# Side-chain swaps in a nanobody against a clostridial acyl carrier-related protein

The starting design was a nanobody modelled with its CDR3 loop and one framework face against a largely helical patch of its target, a peptide maturation system acyl carrier-related protein from Clostridium. All structures and binding effects described here were computed, and none were measured.

Target sequence: MKSSIINNIFIRRTGIDFQKNIQLQNVSLLGEQIGIKPRDLVLILFDIEKEMGISVSADYINVGKFNTYENILKCIDE

Starting nanobody: QVQLVESGGGLVQAGGSLTLSCVASGRIPSNADMGWFRQAPGKEREFVAAIKLSDGSTNYADSVKGRFTISRDDAKNTVYLQMNSLKPEETAVYYCAAYATLRGRSGLVLSLYWGQGTQVTVSS

Here is the predicted structure of the unmutated complex.
């Protein structure tokens, strides 16, 4: 349920279906392989806040808890 | 740590102008962008404009090009958004953000700070 919402956000913002590309789930989103721009990651995090009704902590962002698709899923389940 | 405070929002008639300000306190990475996002009722948040602090280059959403201008005053640690020829559909909460890619221990990480937002209402 929550993972479907997250996957749909990533499809809309990046065009990447991470549920169909499991090998990318632990790859750095900002790194060269995926290459999401910081601006687009900001928008993804805002979308997560809105669609899931949660607050995303700047402290978690700044220590890198949102650096991969997998880590985002882990933080949302907390 | 880093705080961003927006100001300058308010009510304006269509065709009018407003200037938004975002004052930063604390240390922002030198390679950061500072800029504006907005969210209208019932719509997704969208990018509006940003300026890169290292070289002053600007980037605008297509919907605002030619009408909005982003600028900065390094001495005041402030970024401005001049909004001209405002349209009713630009009614939204406008959020200031400062963001950068930094190298952390386990690779690249996002540095992100944002303000609480300022309401802009454009009436007919």
């Amino acid at each position: 349920m929550k993972s479907s919402i997250i996957n749909n956000i990533f499809i809309r913002r990046t065009g990447i279906d991470f549920q169909k590309n499991i090998q990318l789930q632990n790859v750095s989103l900002l790194g060269e392989q995926i290459g999401i721009k910081p601006r687009d990651l900001v928008l993804i995090l805002f979308d997560i806040e809105k669609e899931m009704g949660i607050s995303v902590s700047a402290d978690y962002i700044n220590v890198g808890k949102f650096n991969t698709y997998e880590n985002i899923l882990k933080c949302i389940d907390e | 740590q880093v705080q961003l405070v927006e100001s300058g929002g308010g009510l304006v008639q269509a065709g009018g102008s407003l200037t938004l300000s975002c004052v930063a306190s604390g240390r922002i990475p030198s390679n950061a962008d500072m800029g504006w996002f907005r969210q209208a009722p019932g719509k997704e948040r969208e990018f509006v404009a940003a300026i890169k602090l290292s070289d002053g280059s600007t980037n605008y959403a297509d919907s605002v090009k030619g009408r909005f201008t982003i600028s900065r005053d390094d001495a005041k640690n402030t970024v401005y958004l001049q909004m001209n020829s405002l349209k009713p559909e630009e009614t939204a909460v406008y959020y200031c953000a400062a963001y950068a890619t930094l190298r952390g221990r386990s690779g690249l990480v996002l540095s992100l700070y944002w303000g609480q937002g300022t309401q802009v209402t454009v009436s007919s």

Residues are numbered sequentially along each chain, not by an antibody scheme. In the binder's CDR3, Tyr99, Leu110 and Leu112 gathered around target Val42, while Thr101 and Leu108 rested on target Leu30. Framework residues Phe37, Phe47 and Trp114 covered a stretch including target Arg39, Leu43 and Phe46, and binder Glu44 formed salt bridges with target Arg12 and Arg13. Each variant was made from, and compared with, the best design so far, called the parent.

## 1. Positions 99, 111 and 112

Swapping tyrosine 99 to valine, serine 111 to alanine and leucine 112 to glutamine made predicted binding far weaker. In the parent, Tyr99 lay against target Pro38, Arg39 and Val42, and Leu112 against target Val42 and Ile61. The variant had no reliable pose. Shrinking one side chain and making another polar may have stripped cover from this hydrophobic patch.

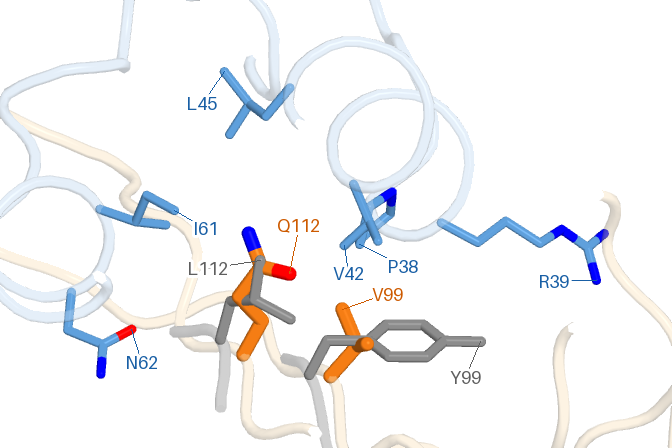
The Tyr99Val and Leu112Gln swaps near target Pro38, Arg39, Val42 and Ile61, with old side chains gray, new ones orange and target residues blue. The close-ups each come from a single predicted structure, whose polar contacts are dashed; only those that persist from model to model count as bonds in the text.

## 2. Positions 101 and 110

With threonine 101 changed to valine and leucine 110 to glutamate, the design ranked far worse and could not be placed confidently. Thr101 had touched target Leu30, and Leu110 had sat among target Pro38, Leu41, Val42 and Ile61. Burying a carboxylate in such nonpolar surroundings is costly, making glutamate the likelier cause.

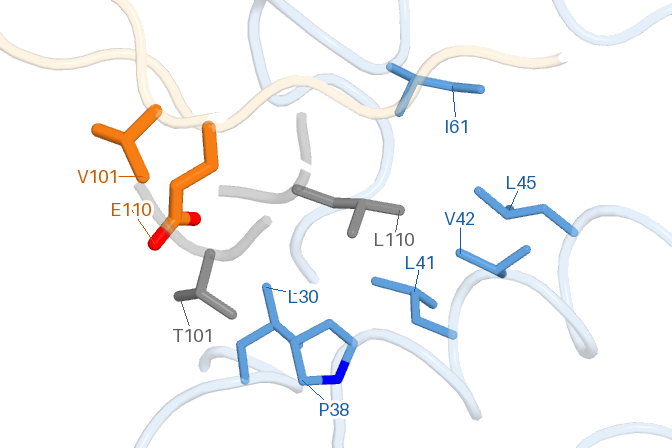
Thr101Val and Leu110Glu laid onto the parent's pose, near target Leu30, Pro38, Leu41 and Ile61.

## 3. Position 111

Serine 111 to alanine, tested alone, left predicted affinity essentially unchanged. Both side chains only grazed target Asn62, so the hydroxyl appeared dispensable. This pointed to the swaps at 99 and 112 as the source of the loss in variant 1.

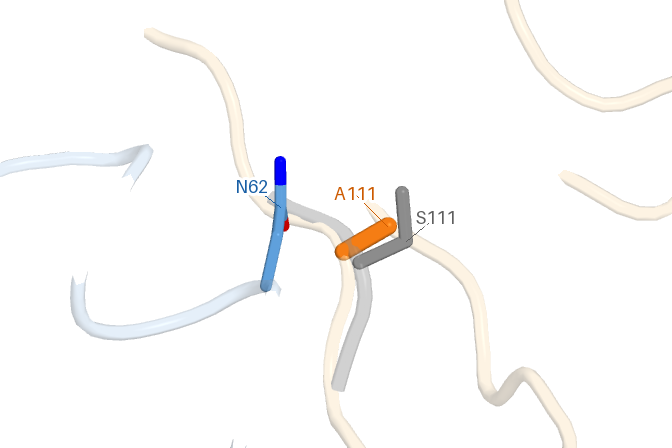
Ser111Ala beside target Asn62.

## 4. Positions 59 and 112

The modelled interface deteriorated when asparagine 59 went to tyrosine and leucine 112 to tryptophan. CDR2 position 59 remained at the fringe of target Arg39. Trp112 kept leucine's contacts, including a backbone hydrogen bond to target Asn62, and also reached target Leu45 and Phe46, but binder Phe37 lost its packing on Arg39. The bulky indole may have disturbed the neighbouring fit, although the swaps were not separated.

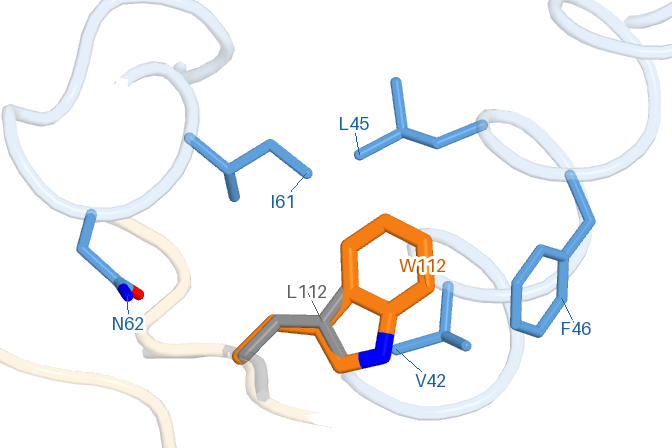
Leu112Trp among target Val42, Leu45, Phe46 and Ile61.

## 5. Positions 99 and 112

Tyrosine 99 to arginine, paired with leucine 112 to glutamate, sharply decreased predicted affinity. No dependable pose emerged. Both swaps put charge where side chains had covered target Val42, and Arg99 would also have faced the like-charged target Arg39.

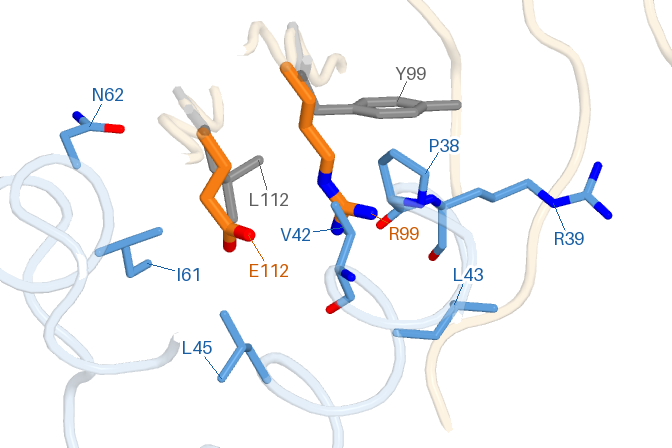
Tyr99Arg and Leu112Glu laid onto the parent's pose, near target Arg39, Val42 and Ile61.

## 6. Positions 99, 110 and 111

A variant combining tyrosine 99 to glycine, leucine 110 to threonine and serine 111 to aspartate ranked far worse. Its placement was uncertain, leaving no new contacts to inspect. Glycine removed the ring from target Pro38, Arg39 and Val42, and threonine offered less hydrophobic surface than leucine, which together could have hollowed out the interface.

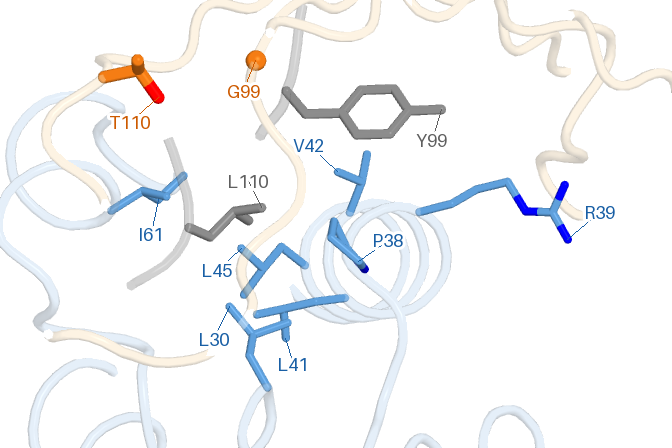
Tyr99Gly and Leu110Thr laid onto the parent's pose, near target Pro38, Arg39, Leu41 and Val42.

## 7. Position 101

On its own, threonine 101 to valine made no clear difference to predicted binding. The similarly shaped valine kept target Leu30 and added Pro38. Elsewhere, binder Val109 gained target Asn62, while binder Trp114 lost target Ile61. This neutral result implicated Glu110 in the decline of variant 2.

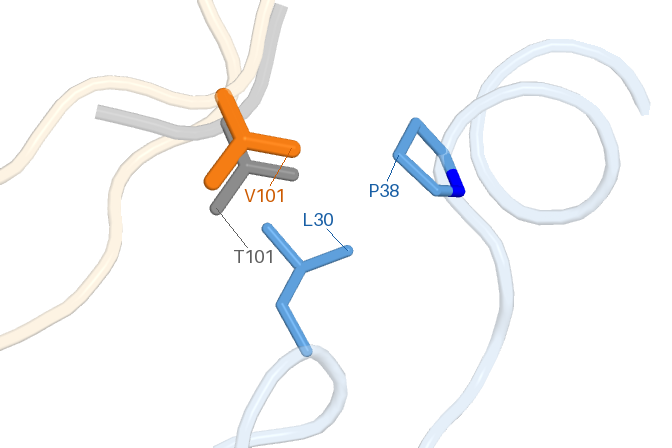
Thr101Val next to target Leu30 and Pro38.

## 8. Positions 106 and 109

Changing serine 106 to threonine and valine 109 to isoleucine improved the modelled interface. Position 106, previously without a steady partner, formed a backbone hydrogen bond to target Ser28. Val109 had rested on target Gly64, whereas the longer Ile109 reached Leu41, Leu45 and Phe66, a hydrophobic group suited to its branched chain.

The pose also shifted. Binder Arg45, Thr101 and Trp114 gained target Leu43, Pro38 and Val42, respectively, while binder Leu110 left Pro38 and Leu41, and binder Leu108 left Leu30. Neither swap could be credited alone, and both were carried forward in the new parent.

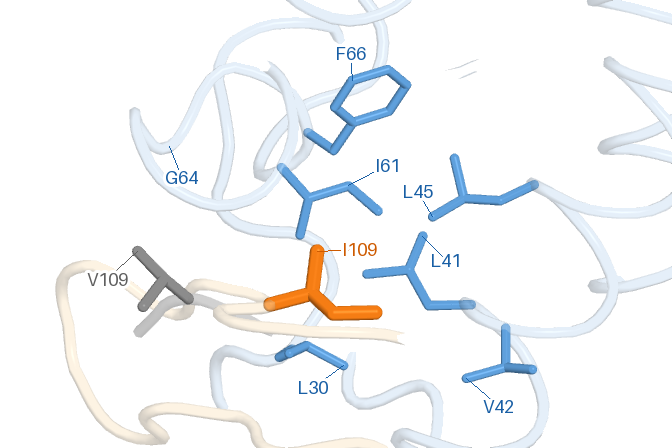
Val109Ile with target Leu41, Leu45, Gly64 and Phe66.

## 9. Position 108

Leucine 108 to alanine strengthened predicted binding. Leucine had leaned on target Asn67; alanine kept that contact and added Gly64, suggesting that a small side chain let CDR3 settle closer to this target loop. The gain came even though binder Tyr99 lost target Arg39 and binder Ile109 lost target Leu45 and Phe66. This variant became the parent.

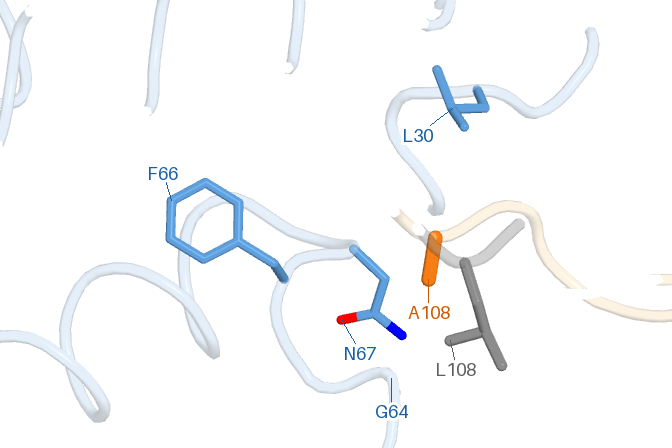
Leu108Ala beside target Gly64 and Asn67.

## 10. Positions 99, 107 and 110

Predicted affinity fell steeply with tyrosine 99 to leucine, glycine 107 to alanine and leucine 110 to lysine. The complex had no trustworthy pose. Tyr99 had covered target Pro38 and Val42, whereas binder Gly107 and Leu110 only brushed the target in this parent. Loss of the ring, a stiffer loop or the added charge could each have contributed.

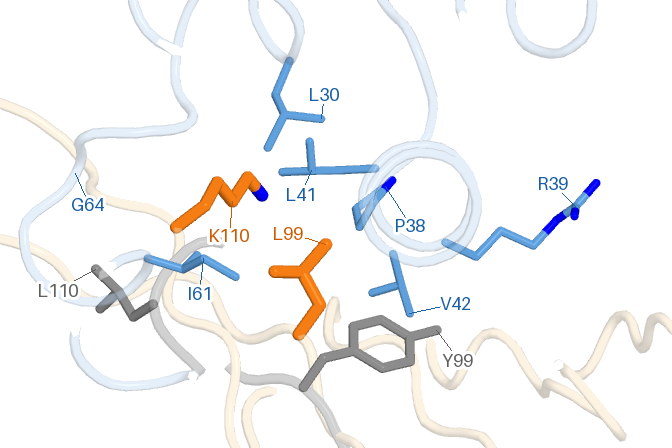
Tyr99Leu and Leu110Lys near target Pro38, Val42, Ile61 and Gly64.

## 11. Positions 110, 111 and 112

Leucine 110 to serine, serine 111 to alanine and leucine 112 to valine together ranked level with the parent. Positions 110 and 111 stayed marginal, near target Ile61 and Asn62, and Val112 held target Val42 but not Leu45. Binder Tyr99 and Ile109 regained target Arg39 and Phe66, respectively, while binder Phe37 lost Val42. Leucine at 110 thus seemed unnecessary in the shifted pose.

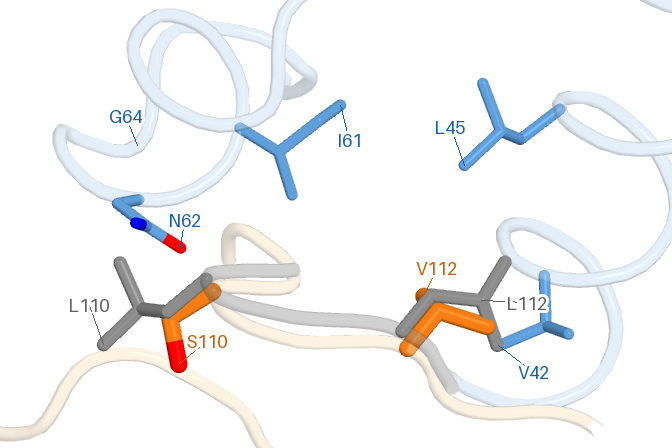
Leu110Ser and Leu112Val near target Val42, Leu45, Ile61 and Asn62.

## 12. Positions 59, 99 and 111

The swaps of asparagine 59 to glutamate, tyrosine 99 to tryptophan and serine 111 to glutamine were together expected to hurt binding greatly. Glu59 turned a hydrogen bond with target Arg39 into a salt bridge, Trp99 covered target Pro38, Arg39 and Val42, and Gln111 remained peripheral. However, the pose moved. Despite gains elsewhere, binder Thr101, Ala108 and Ile109 lost target Pro38, Gly64 and Leu41, respectively. The larger ring may have displaced CDR3.

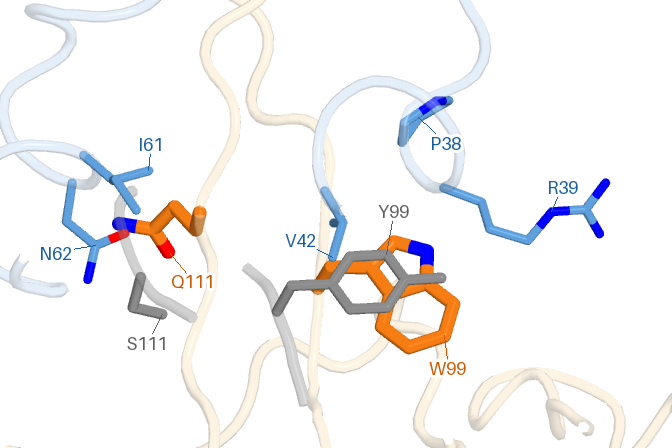
Tyr99Trp and Ser111Gln near target Pro38, Arg39, Val42 and Asn62.

## 13. Positions 59, 101 and 110

Replacing three residues, asparagine 59 to leucine, threonine 101 to glutamate and leucine 110 to phenylalanine, gave much weaker predicted binding. No convincing pose was found. Leucine's side chain could not reproduce the hydrogen bond to target Arg39, glutamate brought charge to target Pro38, and phenylalanine added bulk near target Ile61. Their separate effects remained unknown.

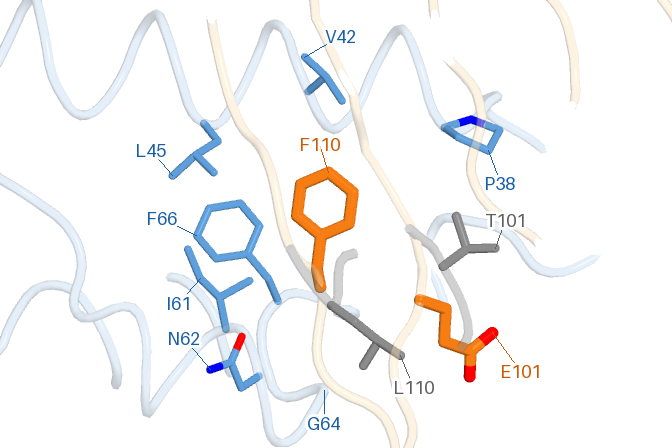
Thr101Glu and Leu110Phe laid onto the parent's pose, near target Pro38, Ile61 and Gly64.

## 14. Positions 99, 108 and 110

After tyrosine 99 went to isoleucine, alanine 108 to aspartate and leucine 110 to alanine, the modelled interface deteriorated markedly. Ile99 still met target Pro38 and Val42, and Ala110 skimmed Ile61. Asp108 hydrogen-bonded to target Asn67 but gave up the packing on Gly64. The pose shifted, separating binder Arg45 from target Leu43 and binder Thr101 from Pro38. The new polar contact apparently did not offset the poorer fit.

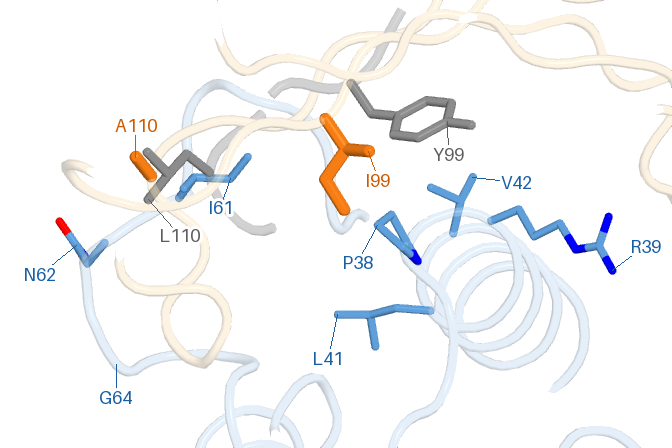
Tyr99Ile and Leu110Ala near target Pro38, Val42 and Ile61.

## 15. Position 33

Aspartate 33 to tyrosine, in CDR1, left the ranking about where it was. The ring packed against target Pro38, which aspartate had scarcely reached. Aromatic rings often pair well with proline, but this added contact brought no evident benefit, and the swap was not kept.

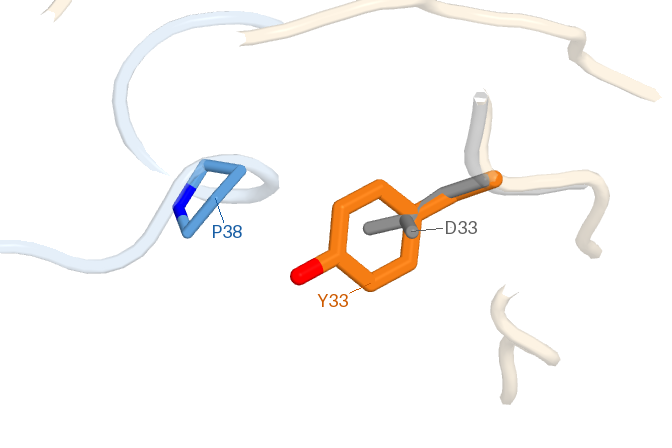
Asp33Tyr beside target Pro38.

## 16. Positions 29, 34 and 112

Predicted affinity increased with proline 29 to serine, methionine 34 to valine and leucine 112 to valine. Neither CDR1 position contacted the target steadily, before or after. Val112 preserved packing on target Val42 and Leu45, binder Tyr99 regained target Arg39, and binder Phe37 lost Val42. These contacts did not explain the gain, since much the same changes accompanied the neutral variant 11. An indirect CDR1 effect was possible but untested. All three swaps were kept.

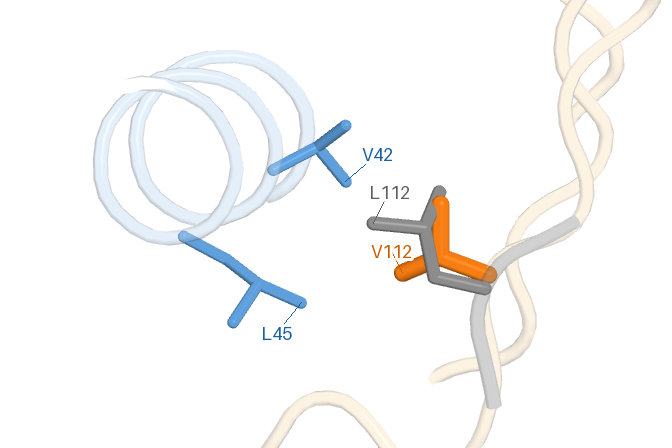
Leu112Val against target Val42 and Leu45.

## The final design and the target's preferences

Variant 16 was the best overall, ranking far better than the start with a confidently predicted interface. It carried Ser29, Val34, Thr106, Ala108, Ile109 and Val112.

Final nanobody: QVQLVESGGGLVQAGGSLTLSCVASGRISSNADVGWFRQAPGKEREFVAAIKLSDGSTNYADSVKGRFTISRDDAKNTVYLQMNSLKPEETAVYYCAAYATLRGRTGAILSVYWGQGTQVTVSS

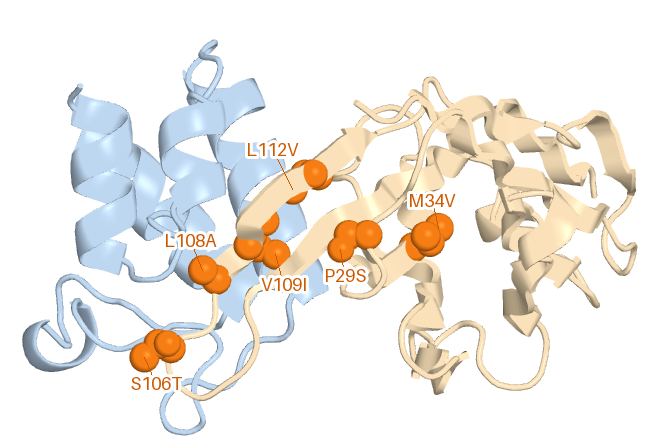
The whole final complex, with the target pale blue, the binder pale orange and side chains that differ from the start as orange spheres.

The predictions favored hydrophobic cover of target Pro38, Leu41, Val42 and Leu45. On the binder, this meant tyrosine at 99, isoleucine at 109 and a modest aliphatic residue, leucine or valine, at 112. Every variant that replaced Tyr99 ranked far worse, though always alongside other swaps. At 108, small alanine was preferred to leucine against target Gly64 and Asn67, the only gain traced to a single swap.

Around this core, the favored design retained binder Phe37, Phe47 and Trp114 over target Arg39, Leu43 and Phe46, and binder Glu44 paired with target Arg12 and Arg13, although these positions were never varied. Binder Asn59 hydrogen-bonded to target Arg39, and the CDR3 backbone, now at Arg105, to target Ser28. Binder positions 33, 101 and 111 tolerated tyrosine, valine and alanine, respectively, and 110 accepted serine once the pose had shifted.

On evidence mostly from combined swaps, the predictions argued against charge at binder positions 99, 101, 108, 110 and 112, and against tryptophan at 99 or 112. They favored closely fitting, uncharged side chains on this patch over extra bulk or new polar bonds that came with a displaced CDR3.